A minibinder against a leucine-rich repeat protein from Porphyromonas levii

A tyrosine with two cysteines nearby is the landmark of this site, a stretch of loops rich in aromatic and acidic side chains. The target was a leucine-rich repeat domain-containing protein from Porphyromonas levii, possibly just one domain of it, and the binder was a helical protein of 92 residues. All structures and effects on binding here are a model's plausible estimates, and none was measured.

Target sequence: MNNRDYYQKLTDWSTYSSWPYSRLYDEYGVAYSSDGKVLLDASQIKVECYSIPQGTEVIASYAFDESSVRSIQISEGVVAIGDNAFANMENLEYISFPQSSLTHIGDCAFYSCEKLKRVEVPEGIYHLVGTFQCCYRLEHVILPNSLRLIDGAFRECYALENIVIPEGVEEIKNEAFKFSGLRL

Starting binder: VDMNKIFEKVKEKAEEHAEEHDGIISNFDIFDISEEVYDEIAEEFEEEFEEMSEGDRQKVFIVAQAASKKEVKKLIKEGKLVMKNSPGARKR

Co-folded model of the target and the binder:
């Protein structure tokens, strides 16, 4: 379907690092592309709750990596989340996805979100690749009917004891549930 | 099982990865390192490992994974590794 190279380039912060792009910063120090459409860097944010503003369309790879935020609301209109965008967010407890606009979640986007307990992946997402690996407290996962591939996405989700796999899933690989709490 | 042996093996595997892959590492690679260390510990301490419960064997892997994440983070701070597709990995 859509190719991986397109989303890799779309979510790469370096795509937006030269003229005519310059950075805009919001009141919390979050860096955006000059047109406000790409969230580039939220690694230094100090607030507990951050609502991604309306008008944001892309969250760049590593944008929130190691950020201390506890709760994130992703605005409707965001179409792509880059690789590792929310990786290593040790305090993240809550995330809400846009209901209809999201079409891509990058590899390992929530890697090592150690306090994340619940996630509902929105319809329109076809692949989860390393997405929730090392989410040690993840207990409840709702997967979309659009889902086709689960590739290593729930490795080391030690608290995940139950999950419903949509009938449309065609492939589960790279030991997607190894060291999870699932009983097989 | 000797915890120091786990840390020693993790260090060796992480350094080998850095040398063999131009210092680029992915989250999947970190898991693979942990699994390799786990398998080697199981082999080296075979008698003790066979007498362990399944839960205790899992704890050995948990230690290996924690050690792998820590060592990779250390090597990144030292400039010996970068995460795949990170800003650092784009600089050549």

At the outset, the binder's second helix laid Asn27, Phe28 and Phe31 across the target from Asn84 and Tyr111 to Phe179. Its fourth helix ran alongside, and its tail reached target Tyr62 and Trp13. Each variant was compared with the parent sequence, meaning the best design up to that point.

V63A shortened a valine in the binder's fourth helix that had no lasting contact with the target. Predicted binding improved, and the substitution was kept. The alanine made no contact either, so any benefit was probably indirect, perhaps through its greater preference for helices.

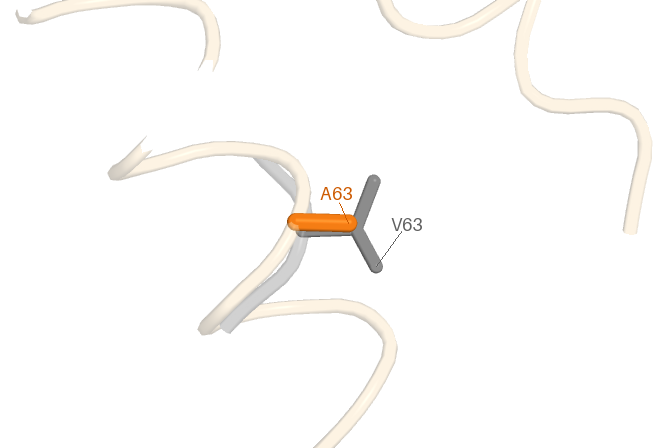
V63A, with the old side chain gray and the new one orange; target residues, blue in these close-ups, are too distant to appear. Each close-up shows one of several predicted models, with close polar atoms joined by dashes; the text counts only contacts that most of the models share.

G88E put a glutamate in the binder's fifth helix, replacing a glycine that did not engage the target. This reduced predicted binding and was dropped. The glutamate found no partner, and binder Arg90 gained packing against target Asp12, so the contacts leave the loss unexplained.

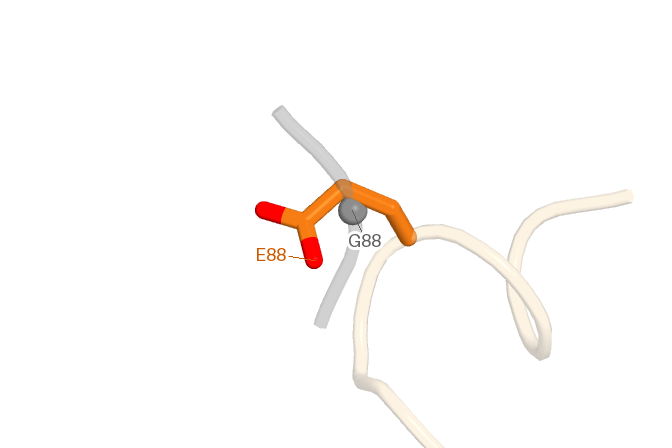
G88E, with no target residue near enough to draw.

N27Y replaced an asparagine that hydrogen-bonded to target Asn84 and rested against Cys108 and Tyr111. Predicted binding was reduced, and the asparagine stayed. The tyrosine lay against the same residues but hydrogen-bonded to target Asn88 instead, an exchange that apparently did not pay in this setting.

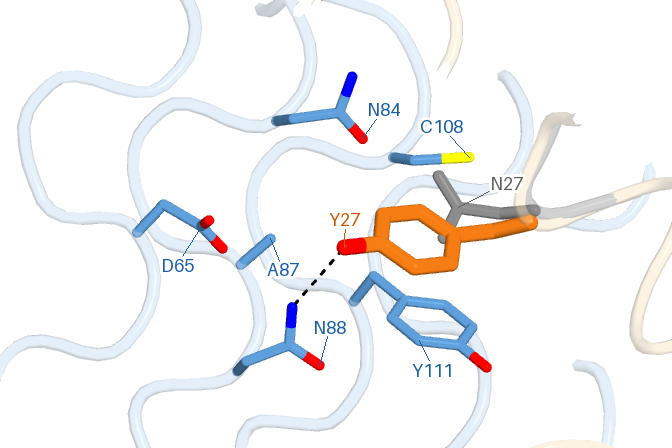
N27Y beside target Asn84, Asn88, Cys108 and Tyr111.

E54M/K69R/R92A changed two binder residues without steady contacts, along with Lys69, which hydrogen-bonded to target Ser112 and Tyr136 and paired with Glu114. Predicted binding fell sharply, and the variant was discarded. The model could not place the binder reliably. Arginine's broader head may fit the lysine's polar niche poorly, but the substitutions were not separated.

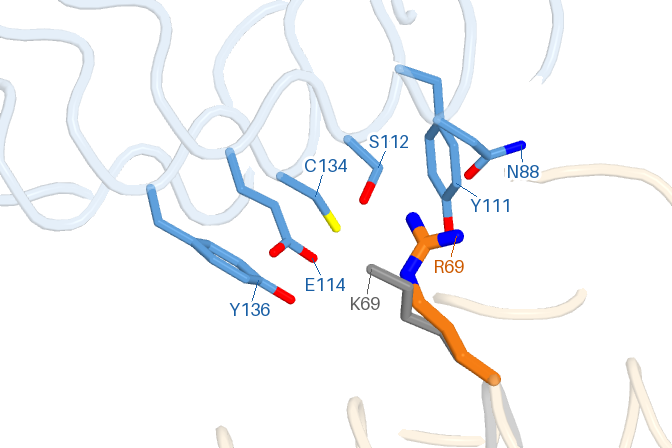
K69R laid onto the parent's pose, near target Ser112, Glu114 and Tyr136.

N27Y/Q65H/S86T combined the tyrosine with changes at binder Gln65, which hydrogen-bonded to target Glu156, and binder Ser86, which touched target Tyr62 and made a backbone hydrogen bond to Trp13. Predicted binding improved, and this became the parent sequence.

The binder shifted on the target. Tyr27 now hydrogen-bonded to target Asp65 and Asn88 and lay against Asn84, Ala87 and Tyr111. Binder His65 hydrogen-bonded to target Tyr111 and Tyr136 and touched Cys134, while Thr86 stayed on target Tyr62. Binder Phe31 moved from target Lys178 and Phe179 toward Tyr111 and Gln133. Since N27Y alone had been unfavorable, the gain evidently needed one or both companions, perhaps to seat the binder where the tyrosine could reach further.

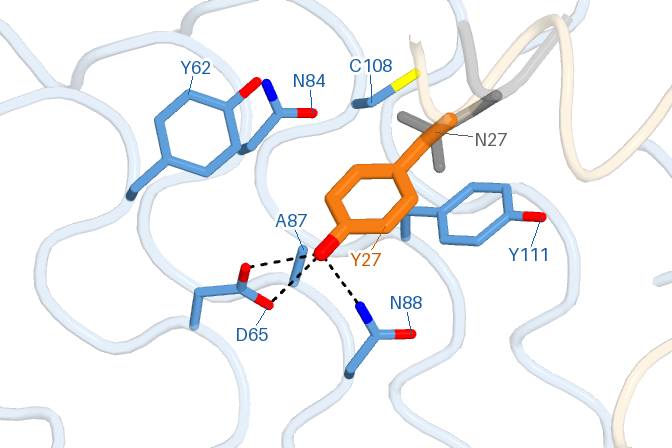
N27Y among target Asp65, Asn84, Ala87, Asn88 and Tyr111.

H65W enlarged the binder histidine that bridged target Tyr111 and Tyr136. The reduction in predicted binding was large, so histidine remained. No dependable arrangement of the complex emerged. Tryptophan is probably too bulky here, and it lacks histidine's accepting ring nitrogen.

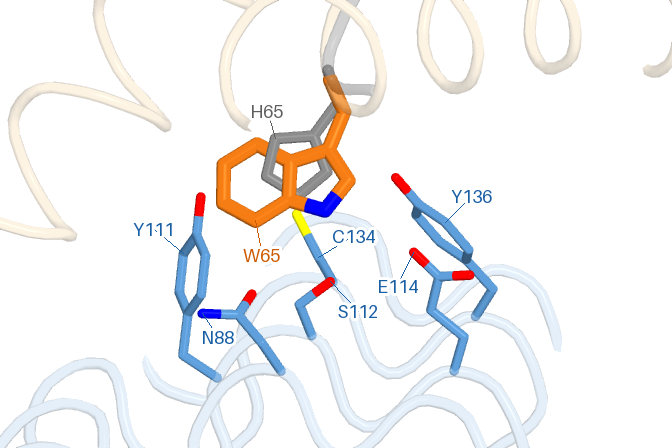
H65W laid onto the parent's pose, near target Tyr111, Cys134 and Tyr136.

Y27H/F28S/F61L altered three binder aromatics: Tyr27, bonded to target Asp65 and Asn88; Phe28, lying on Asp107, Cys108, Val129 and Gly130; and Phe61, against Cys134 and Glu156. Predicted binding was greatly reduced, and none was retained. The docking became uncertain, plausibly because so much packing surface went at once.

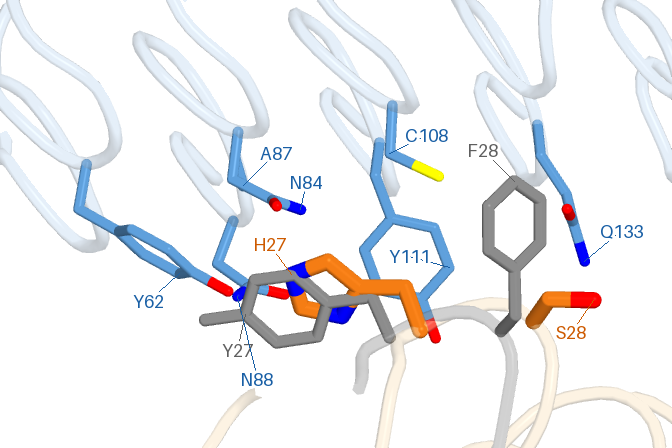
Y27H and F28S near target Asn84, Asn88, Cys108 and Tyr111.

Y27V removed the binder ring and hydroxyl that reached target Asp65 and Asn88. Predicted binding dropped steeply, and the parent sequence stood. Valine touched target Asn84, Cys108 and Tyr111 without hydrogen bonding, and the binder's tail lost contacts with Trp13 and Asp12. A short, nonpolar side chain seems unable to span this polar patch.

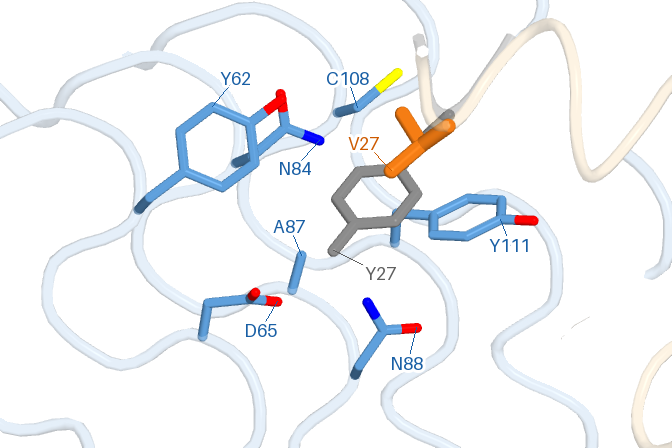
Y27V with target Asp65, Asn84, Asn88, Cys108 and Tyr111.

K59Q neutralized a lysine on the binder's fourth helix that had no steady target partner. The result was improved predicted binding, and it was carried forward. The glutamine made no contact, but binder Glu35 no longer sat close to target Glu156. Relief of that repulsion may have helped indirectly.

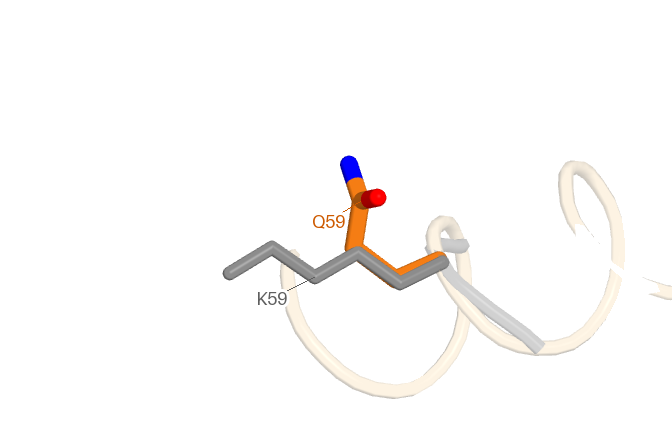
K59Q, with no target residue within drawing distance.

F61L/K69R/K73E changed binder Phe61, on target Cys134 and Glu156, and the lysines that formed salt bridges with target Glu114 and Glu66. Predicted binding was much reduced, and the variant was set aside. Its position on the target was unresolved. Facing Glu66 with another acid would be expected to repel, though either other substitution could have contributed.

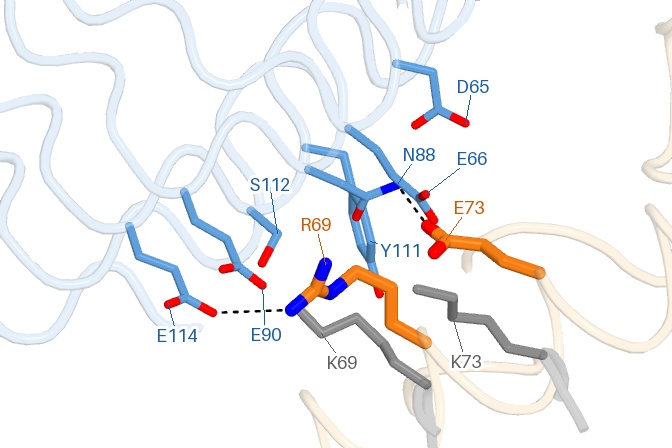
K69R and K73E near target Glu66, Ser112 and Glu114.

Y27E put an acid in place of the binder tyrosine bonded to target Asp65 and Asn88. Predicted binding was reduced, so tyrosine was retained. The glutamate hydrogen-bonded to target Tyr62 and Asn84, but its charge lay near Asp65, and binder Met83 lost its contact with Tyr62. Repulsion and the missing ring probably outweighed the new bonds.

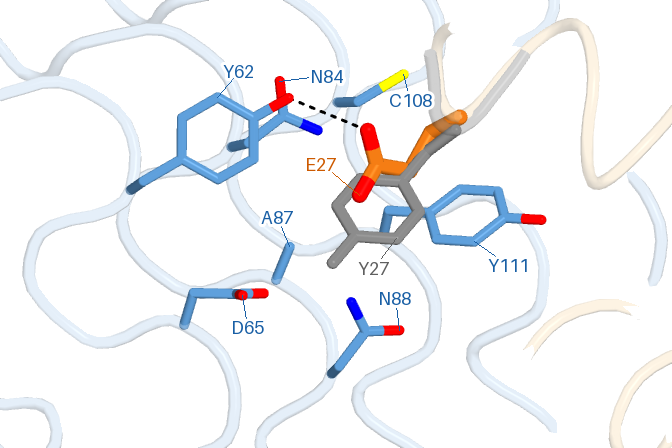
Y27E beside target Tyr62, Asp65, Asn84 and Tyr111.

F31M replaced the binder ring lying across target Tyr111, Gln133, Cys134, Arg155 and Glu156. Predicted binding was essentially unchanged, and the parent sequence kept phenylalanine. Methionine preserved these contacts except that with Glu156, suggesting that hydrophobic bulk matters more here than aromaticity.

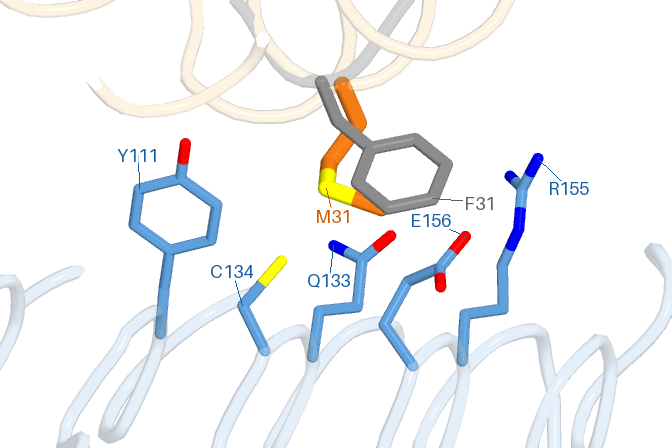
F31M against target Tyr111, Gln133, Cys134, Arg155 and Glu156.

F28Y/F61L/I62M changed binder Phe28, on target Asp107, Cys108 and Gly130; Phe61, on Cys134 and Glu156; and Ile62, on Tyr136 and Tyr158. A large reduction in predicted binding followed, and the set was dropped. Tyr28 gained a hydrogen bond to target Asp151 but left Asp107, Leu61 traded Cys134 for Phe179, and Met62 kept the isoleucine's partners. Binder Phe31 also lost target Tyr111, so the binder may have slid away from that residue, with no single substitution clearly responsible.

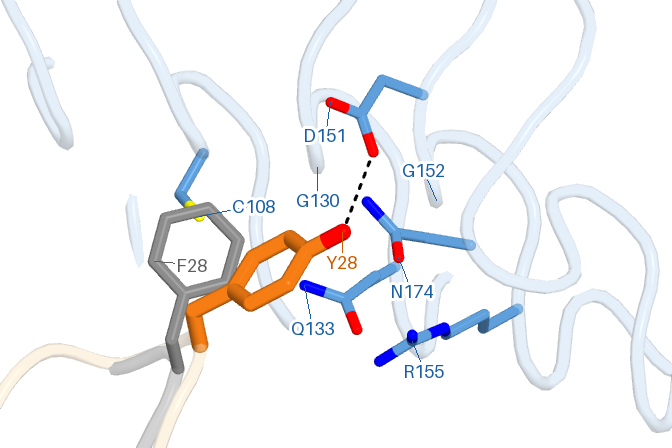
F28Y near target Cys108, Gly130, Asp151 and Arg155.

Y27K/Y38F exchanged the binder tyrosine at target Asp65 and Asn88 for lysine and took the hydroxyl from binder Tyr38, which only grazed target Phe179. Predicted binding was strongly reduced, and neither was kept. Lysine formed a salt bridge with Asp65 but missed Ala87 and Asn88, while Phe38 had no lasting contact. Charge pairing may be a poor replacement for the ring, although Y38F was not tested alone.

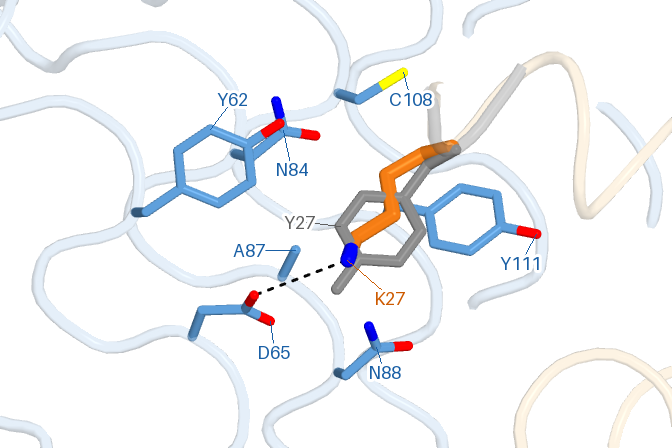
Y27K with target Asp65, Asn84, Cys108 and Tyr111.

F61I put a branched side chain where the binder's ring met target Cys134 and Glu156. Predicted binding fell a long way, so phenylalanine stayed. Isoleucine touched target Tyr158 and Phe179 instead, and binder Tyr27 lost its packing on target Asp65 and Asn88. The ring probably helps hold the whole interface in register.

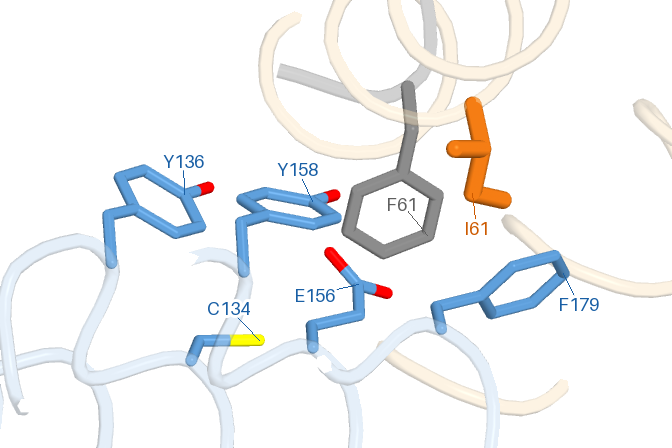
F61I among target Cys134, Glu156, Tyr158 and Phe179.

I41M/R90Q changed a binder isoleucine without steady target contact and an arginine that paired with target Asp12 and hydrogen-bonded to Ser14. Predicted binding improved, and both entered the parent sequence. Met41 made no contact, and Gln90 kept only the Ser14 bond. The salt bridge was apparently dispensable, but the contacts do not show why the pair helped or which substitution mattered.

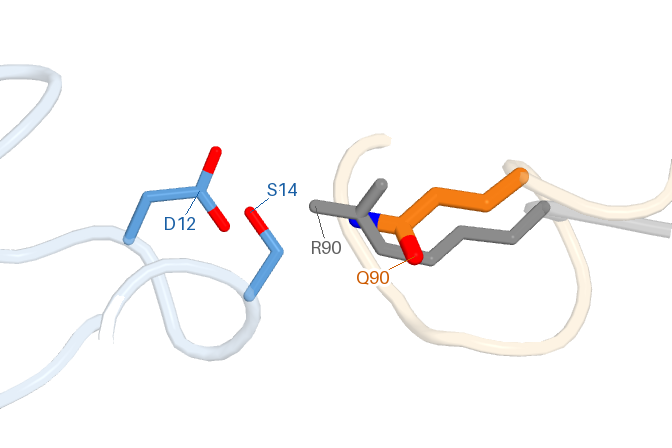
R90Q beside target Asp12 and Ser14.

E35D shortened a binder glutamate that formed salt bridges with target Arg155 and Lys178 while lying near Glu175. Predicted binding was sharply reduced, and glutamate was retained. Aspartate held Arg155, lost Lys178 and sat near target Glu156. The extra methylene seems necessary to reach both basic residues.

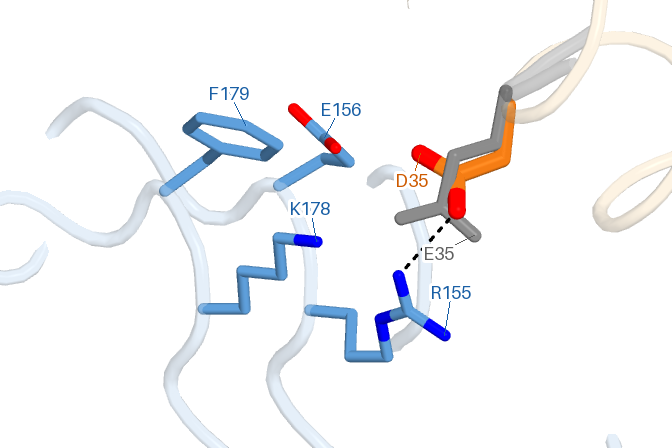
E35D near target Arg155, Glu156 and Lys178.

The best design overall carried N27Y/I41M/K59Q/V63A/Q65H/S86T/R90Q. Its predicted binding was greatly improved over the start, and its interface was modelled with confidence.

Final binder: VDMNKIFEKVKEKAEEHAEEHDGIISYFDIFDISEEVYDEMAEEFEEEFEEMSEGDRQQVFIAAHAASKKEVKKLIKEGKLVMKNTPGAQKR

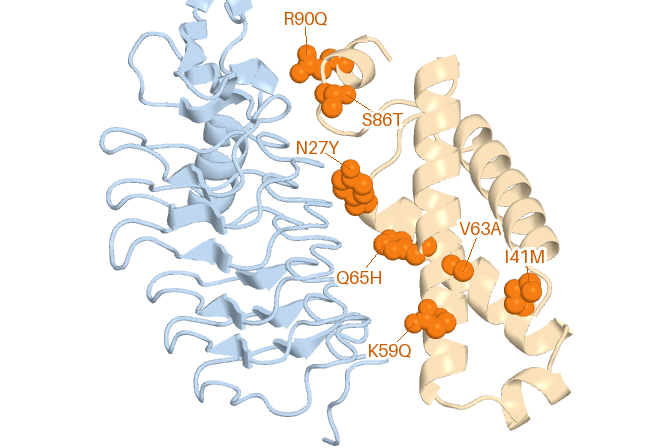
The final complex, with the target pale blue, the binder pale orange and side chains that differ from the start as orange spheres.

The predictions favor a binder that surrounds target Tyr111 and Cys134 with well-fitted side chains. Binder position 27 suits a tyrosine reaching target Asp65 and Asn88, though only in the setting that included His65 and Thr86. Position 65 suits a compact, hydrogen-bonding ring between target Tyr111 and Tyr136. Position 61 favors phenylalanine, and position 31 accepts phenylalanine or methionine. Around these, a glutamate at 35 spans target Arg155 and Lys178, while the binder's tail rests on target Tyr62 and Trp13. Binder Phe28, Ile62, Lys69 and Lys73 also make contacts that look worth keeping, though they were changed only in combinations.

The predictions argue against short or charged replacements for binder Tyr27, tryptophan at 65, isoleucine at 61 and aspartate at 35. On this surface, reach and fit appeared to count for more than simply adding a salt bridge or hydrogen bond.